Target, flavin reductase: MIGPQERWYRHMRRLAQRRYPTGRHLPAYSYSCQTCRDPWPCAPARLALLIGFRGDRVGLMMYLAVHLTRALRAMPDTHPALIAGQILYWVPRRRQ

Starting antibody Fv, with VH and VL each numbered sequentially: VH: QVQLVQSGAEVKKPGASVKVSCKASGYTFTFSQIHWVRQAPGQGLEWMGYIHAFSGFTKYHQNFKDRVTMTRDTSISTAYMELSRLRSDDTAVYYCARADIMDSTDLFMDYWGQGTTVTVSS VL: DIVMSQSPSSLSASVGDRVTITCKSSQSIYYSDFGKDALAWYQQKPGKSPKLLIYWASTRASGVPDRFSGSGSGTDFTLTISSLQPEDFATYYCQQAADGNTFGQGTKLEIK

Backbone model:
């Protein structure tokens, strides 16, 4: 069954085809992107992370867990579930 | 300024092992893959594999899978490639190269080390 | 392995010439989900490390002069140097990153 995972992937593909400034899409201390100012990981950063960690899902999740810890400290007035959604839960589930 | 500095030239006998180091500076080491590419005298470039600096995940080309080990030490921003059971056709210049996972070049090797000459002779 | 075949193997040209080098993959290296071809071009001068020129088939790397351009898609790719300069005499390699990494055999560009 093709469901929310494929719809999310198609959305990310459209965003990746959208023109963004070239360069590093890194988080500022506030966890907005230093380059495009979208919430980090922004669409270019998400694409870069999926490509760079291809075949290494555990490595990607560990990397993002470090950022989740930092983001939780940086955004004390934001509900932790929203921060976890932004930082970690955007990662596509494994294909079934 | 991004820089990859490799260890010095090695002369080895057949059957020995060699371990080449690659020290990174000028960027966040854990945001990268370190690739290893070799070039025999007068020949083209041959990709050997990579290590992801953050996770330690490795991918090796099938031709080296049984003889190569790639490691890293994040505390000193250094990657290592060890090639065992050396033979004369392993004589080559060995390069390390960075692929930055947070840049638009993230599949591709944008900065290279100076190369390490490994000579394998009887 | 995806095989990368470069043509020609060597080429003689004069300063100011327009030069084209082709690279063909044994299968498509187009990432339809990302709308990009996983192809790069590198320049290597004798005794030096390779230098990234072009990535994602057509994007110039930082500091690479405008005279270098990349084109093509799917399986057929071209590197063009629009007006050859003395510093451009080198060996050029294409590389795919769609499935592992594979380099073409190289194209040596020599002064005429």
């Amino acid at each position: 069954m093709i469901g929310p995972q494929e719809r999310w992937y198609r959305h990310m593909r459209r965003l990746a085809q959208r023109r963004y400034p070239t360069g590093r899409h890194l988080p500022a201390y506030s966890y907005s992107c230093q380059t495009c100012r979208d919430p980090w990981p922004c669409a270019p950063a998400r694409l870069a992370l999926l490509i760079g960690f291809r075949g290494d899902r555990v490595g990607l999740m560990m990397y993002l867990a470090v950022h989740l810890t930092r983001a939780l400290r940086a955004m004390p007035d934001t509900h932790p579930a929203l921060i976890a959604g932004q930082i970690l839960y955007w990662v596509p589930r494994r294909r079934q | 300024q991004v820089q990859l500095v490799q260890s010095g030239a090695e002369v080895k006998k057949p059957g020995a092992s060699v371990k080449v180091s690659c020290k990174a500076s000028g960027y966040t080491f854990t945001f990268s893959q370190i690739h290893w590419v070799r070039q025999a005298p007068g020949q083209g470039l041959e990709w050997m594999g990579y290590i992801h600096a953050f996770s330690g995940f490795t991918k090796y080309h099938q031709n080296f899978k049984d003889r190569v080990t790639m490691t890293r030490d994040t505390s000193i921003s250094t990657a290592y490639m060890e090639l065992s059971r050396l033979r004369s056709d392993d004589t080559a210049v060995y390069y390390c190269a960075r692929a930055d996972i947070m840049d638009s070049t993230d599949l591709f090797m944008d900065y290279w080390g100076q190369g390490t000459t490994v000579t394998v002779s009887s | 392995d995806i095989v990368m075949s470069q043509s020609p193997s060597s080429l003689s040209a004069s300063v100011g010439d327009r030069v084209t080098i082709t690279c063909k993959s044994s299968q498509s290296i187009y990432y339809s989900d990302f709308g990009k071809d996983a192809l790069a071009w590198y320049q290597q001068k004798p005794g030096k490390s390779p230098k990234l020129l072009i990535y994602w088939a057509s994007t110039r790397a930082s500091g690479v002069p405008d005279r270098f351009s990349g084109s093509g898609s799917g399986t057929d790719f071209t590197l063009t140097i629009s007006s050859l300069q003395p510093e451009d005499f080198a060996t050029y390699y294409c590389q795919q990153a769609a499935d592992g990494n594979t380099f073409g055999q190289g194209t040596k560009l020599e002064i005429k």

All structures and all effects on binding described here came from computation, and none was measured in an experiment.

The first step was VH F57R, in CDR-H2. In simulations of the complex, this variant bound less favorably than the starting design. The replacement exchanged an aromatic ring for a long, positively charged side chain. Neither version could be placed reliably on the target, so the difference could not be traced to particular contacts. The starting design remained the current lead.

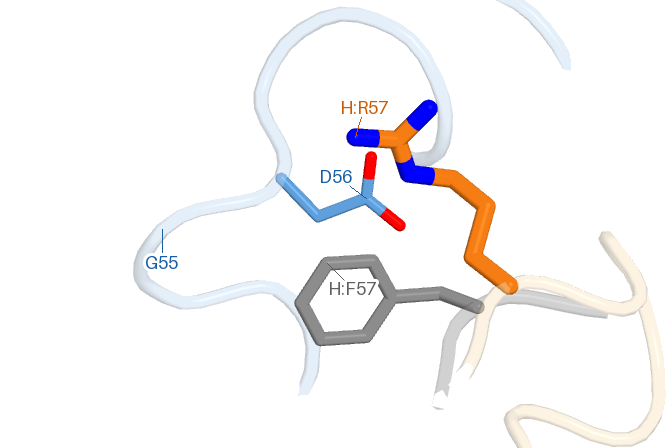
VH F57R is shown near target G55 and D56, with the old side chain in gray, the new one in orange and target residues in blue. Dashes in these pictures mark polar contacts in a single prediction; only those that persist from model to model count as bonds in the text.

The next step made the replacement VH F54H in the same loop. This variant was expected to bind the target more weakly than the current lead. Histidine preserved a flat ring but was smaller and more polar than phenylalanine. A preference for a hydrophobic ring was one possible reading, although the binding geometry was uncertain both before and after the change. VH F54 was retained.

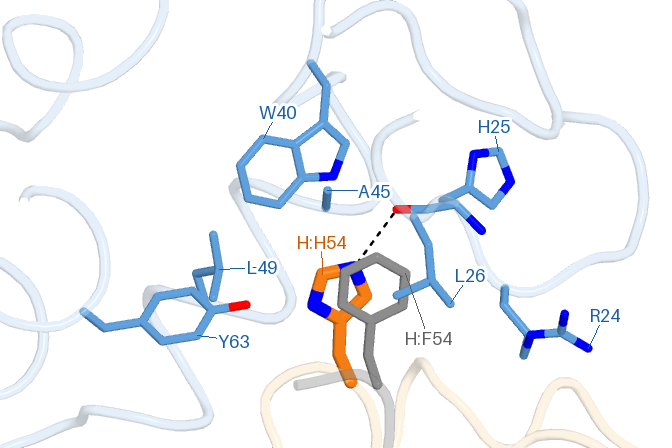
VH F54H is shown with the old binder laid onto the new pose, among target R24, H25, L26, W40, A45, L49 and Y63.

VH F57G was then evaluated, and this binder was predicted to bind more weakly than the current lead. Glycine removed the side chain altogether and would have given CDR-H2 more backbone freedom. There was again no dependable model of the complex to consult. Since both a large charged residue and the smallest residue had fared worse than phenylalanine, the ring itself seemed useful, and it was kept.

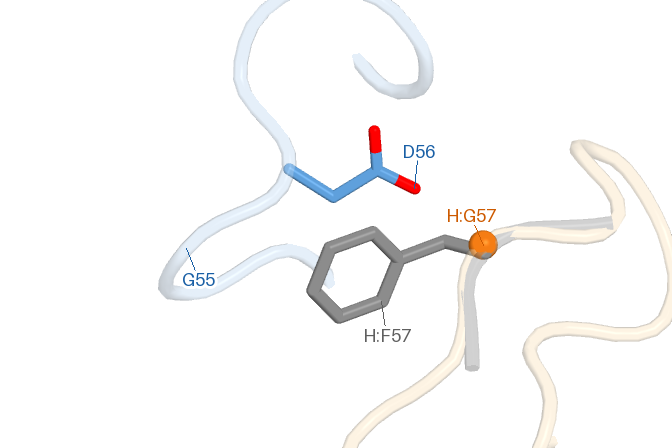
VH F57G is shown with target G55 and D56.

The following step introduced VL F34I in CDR-L1. Given this replacement, the binder was predicted to bind better than the current lead. Whereas the phenylalanine version had no well-defined position on the target, the variant adopted one, with VL I34 resting against target Y20 and I51. These helical residues offered a hydrophobic surface, which a compact, branched side chain may have fitted more easily than a rigid ring. With no reliable earlier geometry to compare, that explanation remained tentative. The variant became the current lead.

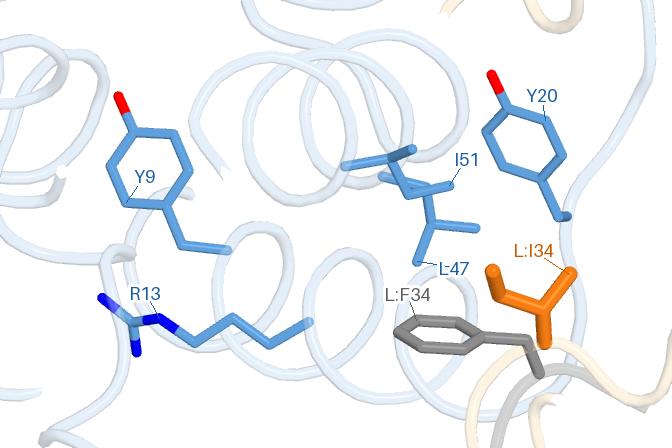
VL F34I is shown with target Y9, R13, Y20, L47 and I51.

With VH D106L added in CDR-H3, the binder appeared in the model to outbind the current lead. The aspartate had lain against target I51, placing a charge beside a side chain that could not compensate for it. Leucine kept that contact and also reached target Y20 and A48, joining VL I34 on the same hydrophobic patch. Elsewhere, VL S32 gained a backbone hydrogen bond to target Q17, while VL Y31 lost both its hydrogen bond and its packing with target R54. Better nonpolar coverage of the patch probably outweighed those losses. VH D106L was carried forward together with VL F34I.

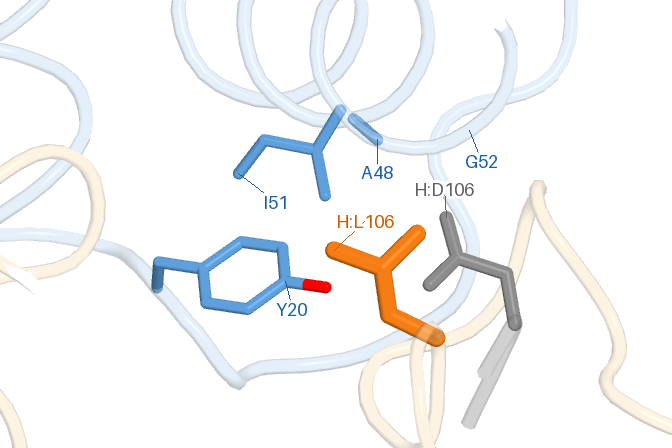
VH D106L is shown with target Y20, A48, I51 and G52.

Another step in CDR-H3 tested VH M102A. In simulations, the variant bound about as favorably as the current lead. Methionine had contacted target L26 and L49, whereas alanine reached only L26. The far end of the methionine, and its contact with target L49, therefore seemed to contribute little, since a methyl group served about equally well. The replacement was not adopted.

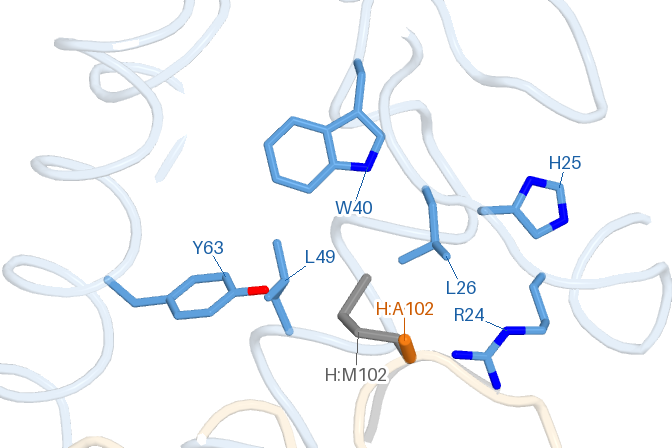
VH M102A is shown with target R24, H25, L26, W40, L49 and Y63.

VL Y31V, in CDR-L1, was expected to leave binding about as tight as in the current lead. The tyrosine, no longer engaged with target R54, had been leaning on target I51. Valine only grazed that residue, and the contact between VH F54 and target F53 was also lost. The lack of a clear penalty suggested that hydrophobic bulk at VL position 31 was doing little for the interface. The current lead was unchanged.

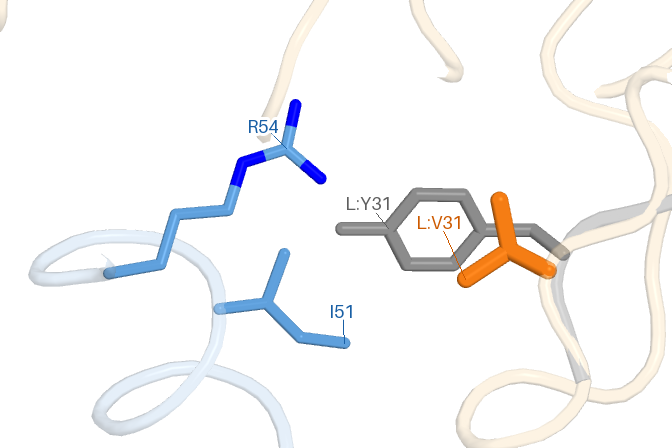
VL Y31V is shown with target I51 and R54.

VL Y31D was evaluated at the same position, and this binder was computed to bind more strongly than the current lead. Aspartate gave up the tyrosine's contact with target I51 and formed a salt bridge with target R54, in the loop just beyond the helix. Nearby VL D33 also gained a salt bridge to that arginine, and VH D103 went from simply touching target R24 to pairing with its charge. Packing was lost between VH F31 and target Y63, and between VH M102 and target L49. Because valine had made no clear difference, the benefit was more plausibly due to the negative charge than to removal of the ring. VL Y31D was incorporated into the current lead.

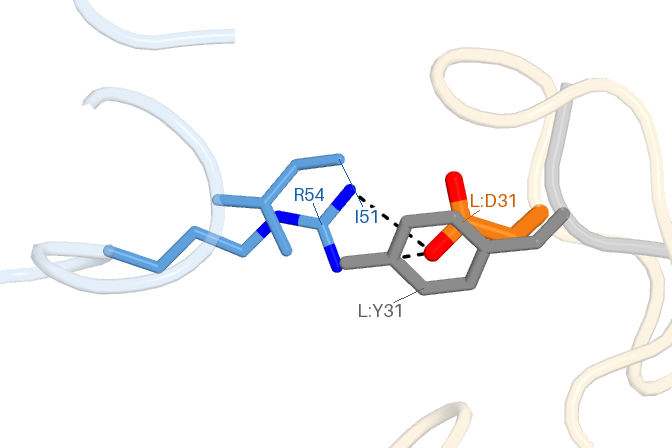
VL Y31D is shown with target I51 and R54.

The next step was VH D100G, in CDR-H3. A binder given this replacement was predicted to bind far worse than the current lead. The aspartate had formed a salt bridge with target R24, and glycine made no persistent contact with the target. VH S104 also came away from target P21. Added packing of VH F31 on target Y63, and of VH M102 on target A45 and L49, did not compensate. Loss of the charge pair was the simplest explanation, although glycine may also have loosened the loop. VH D100 was kept.

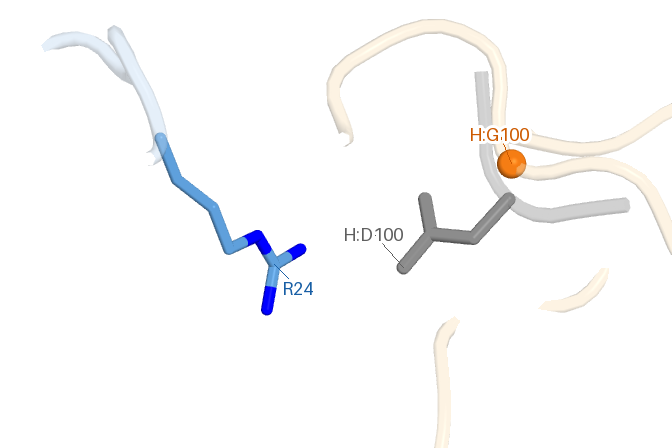
VH D100G is shown with target R24.

With VL D33Q in place in CDR-L1, the modelled binder appeared to underperform the current lead. The aspartate had combined a salt bridge to target R54 with packing on target I51 and a backbone hydrogen bond to target Q17. Glutamine still touched I51 and also reached target Y9, but it offered R54 only a hydrogen bond and no longer bonded to Q17. The link from VL S32 to target Q17 and the salt bridge from VH D103 to target R24 disappeared too, and VH R98 came close to the like charge of R24. VH F31 and VH M102 regained their contacts with target Y63 and L49, respectively. A neutral amide thus seemed a poor substitute for a carboxylate beside target R54, and the replacement was set aside.

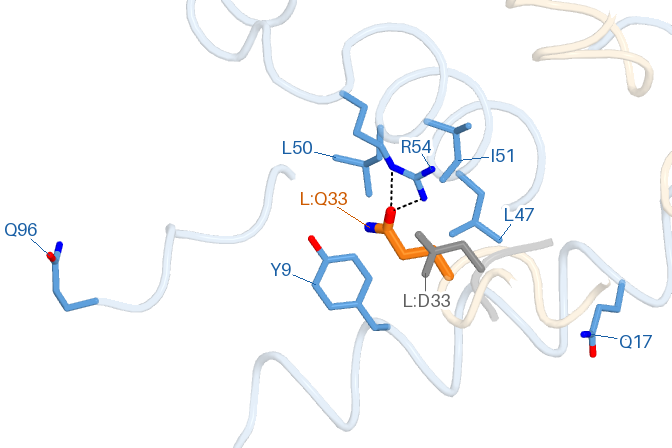
VL D33Q is shown with target Y9, Q17, L47, L50, I51, R54 and Q96.

The following step returned to CDR-H3 with VH D103A. In the simulated complex, this variant bound about as favorably as the current lead. The aspartate had made a salt bridge with target R24 and a backbone hydrogen bond to target Y20, whereas alanine merely brushed R24. The contrast with VH D100G suggested that acidic residues facing the same arginine could differ greatly in value. VH D100 may have supplied most of the useful charge pairing, leaving VH D103 largely redundant. The current lead stayed as it was.

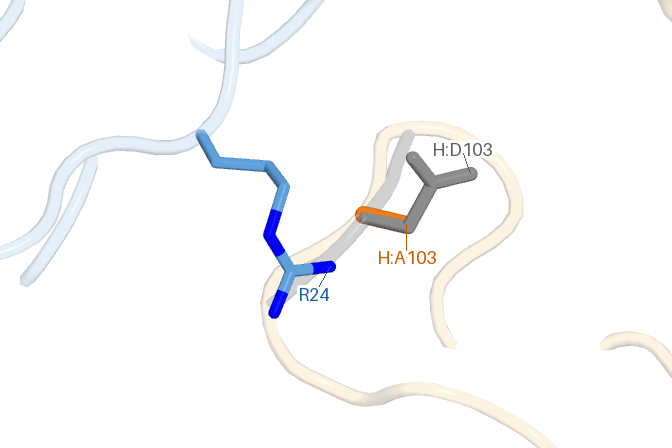
VH D103A is shown with target R24.

VH S55Y, in CDR-H2, was expected to bind the target far more weakly than the current lead. Serine had made a hydrogen bond to target D56, and with tyrosine the binder no longer had a reliably defined position on the target. Both side chains carried a hydroxyl, but tyrosine held it much farther from the backbone, at the end of a bulky ring. It may have crowded a site suited to a small polar residue, although no trustworthy geometry was available to confirm this. VH S55 was retained.

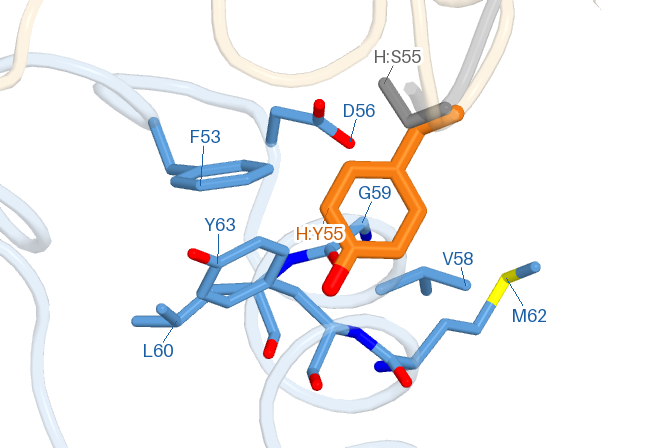
VH S55Y is shown with the variant laid onto the earlier design's pose, among target F53, D56, V58, G59, L60, M62 and Y63.

Evaluation of VH I101V, in CDR-H3, gave weaker predicted binding than for the current lead. Isoleucine had covered target G52 and F53 at the end of a helix. Valine, shorter by one carbon, stayed on G52 but no longer reached F53. New contacts of VH F31 with target Y63, VH F54 with target V66 and VH M102 with target L49 did not make up the difference. The extra reach toward the aromatic ring probably mattered, and isoleucine was kept.

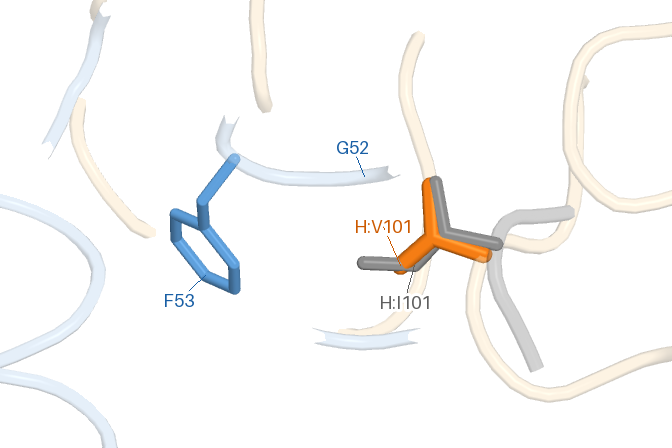
VH I101V is shown with target G52 and F53.

The next step revisited CDR-H2 with VH F57L. Given this replacement, the binder was predicted to bind far worse than the current lead. Phenylalanine had lain across target loop residues G55 and D56, while leucine touched only D56. The penalty arose even though VH H52 gained a hydrogen bond to the backbone of target G52, and VH F31 and VH M102 again met target Y63 and L49. Glycine left the target backbone exposed at position 55, and a flat ring may have covered it better than a branched chain could. Together with the earlier arginine and glycine variants, this pointed to a need for aromatic shape as well as hydrophobicity. The replacement was not carried forward.

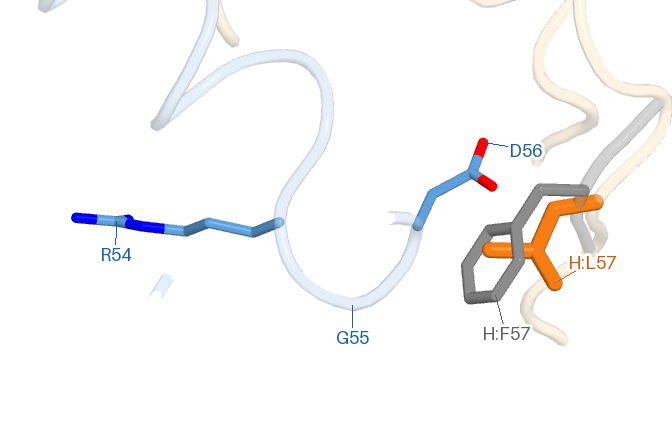
VH F57L is shown with target R54, G55 and D56.

With VH I101T in place, the binder appeared by computation to fall short of the current lead. Like valine, threonine kept the contact with target G52 and lost that with target F53. VH D103 slipped from a salt bridge to simple packing on target R24, VH S104 left target P21, and VL S32 lost its backbone hydrogen bond to target Q17. VH F31 and VH M102 recovered their contacts with target Y63 and L49. Since the nonpolar valine had also fared worse, insufficient length was a more economical explanation than the polarity of threonine. VH I101 was retained.

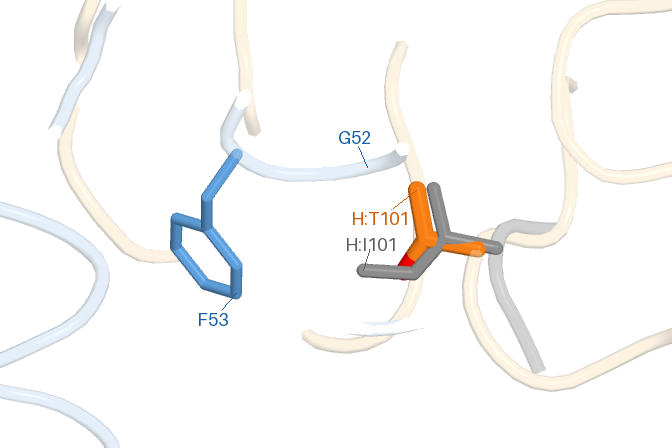
VH I101T is shown with target G52 and F53.

The best design of the series combined VH D106L, VL Y31D and VL F34I. It was predicted to bind far better than the starting design, and its interface was modelled with confidence.

Final sequence: VH: QVQLVQSGAEVKKPGASVKVSCKASGYTFTFSQIHWVRQAPGQGLEWMGYIHAFSGFTKYHQNFKDRVTMTRDTSISTAYMELSRLRSDDTAVYYCARADIMDSTLLFMDYWGQGTTVTVSS VL: DIVMSQSPSSLSASVGDRVTITCKSSQSIYDSDIGKDALAWYQQKPGKSPKLLIYWASTRASGVPDRFSGSGSGTDFTLTISSLQPEDFATYYCQQAADGNTFGQGTKLEIK

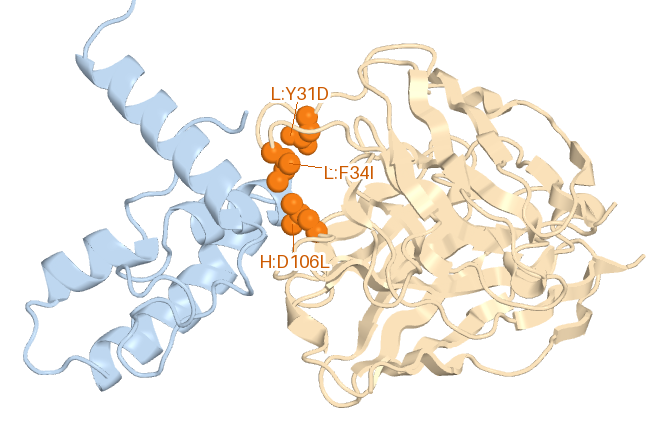
The whole final complex is shown with the target in pale blue, the binder in pale orange and the side chains that differ from the start as orange spheres.

Overall, the predictions favored a binder that covered the hydrophobic patch around target Y20, L47, A48 and I51 with aliphatic side chains, supplied by VL I34 and VH L106 with VH L107 alongside. They also favored acidic partners for the target's loop arginines, with VH D100 facing R24 and VL D31 and VL D33 facing R54. Along target G52 to D56, the preferred residues were an isoleucine long enough to reach F53 at VH 101, a small hydrogen-bonding serine at VH 55 and an aromatic ring at VH 57. Phenylalanine was also preferred to histidine at VH 54, which in the final model lay against target F53, M62 and Y63. VH M102 and VH D103 each tolerated alanine. The predictions argued against placing a charge on the hydrophobic patch, neutralizing VH D100 or VL D33, shortening VH I101, putting a bulky residue at VH 55, or giving up the ring of VH F57.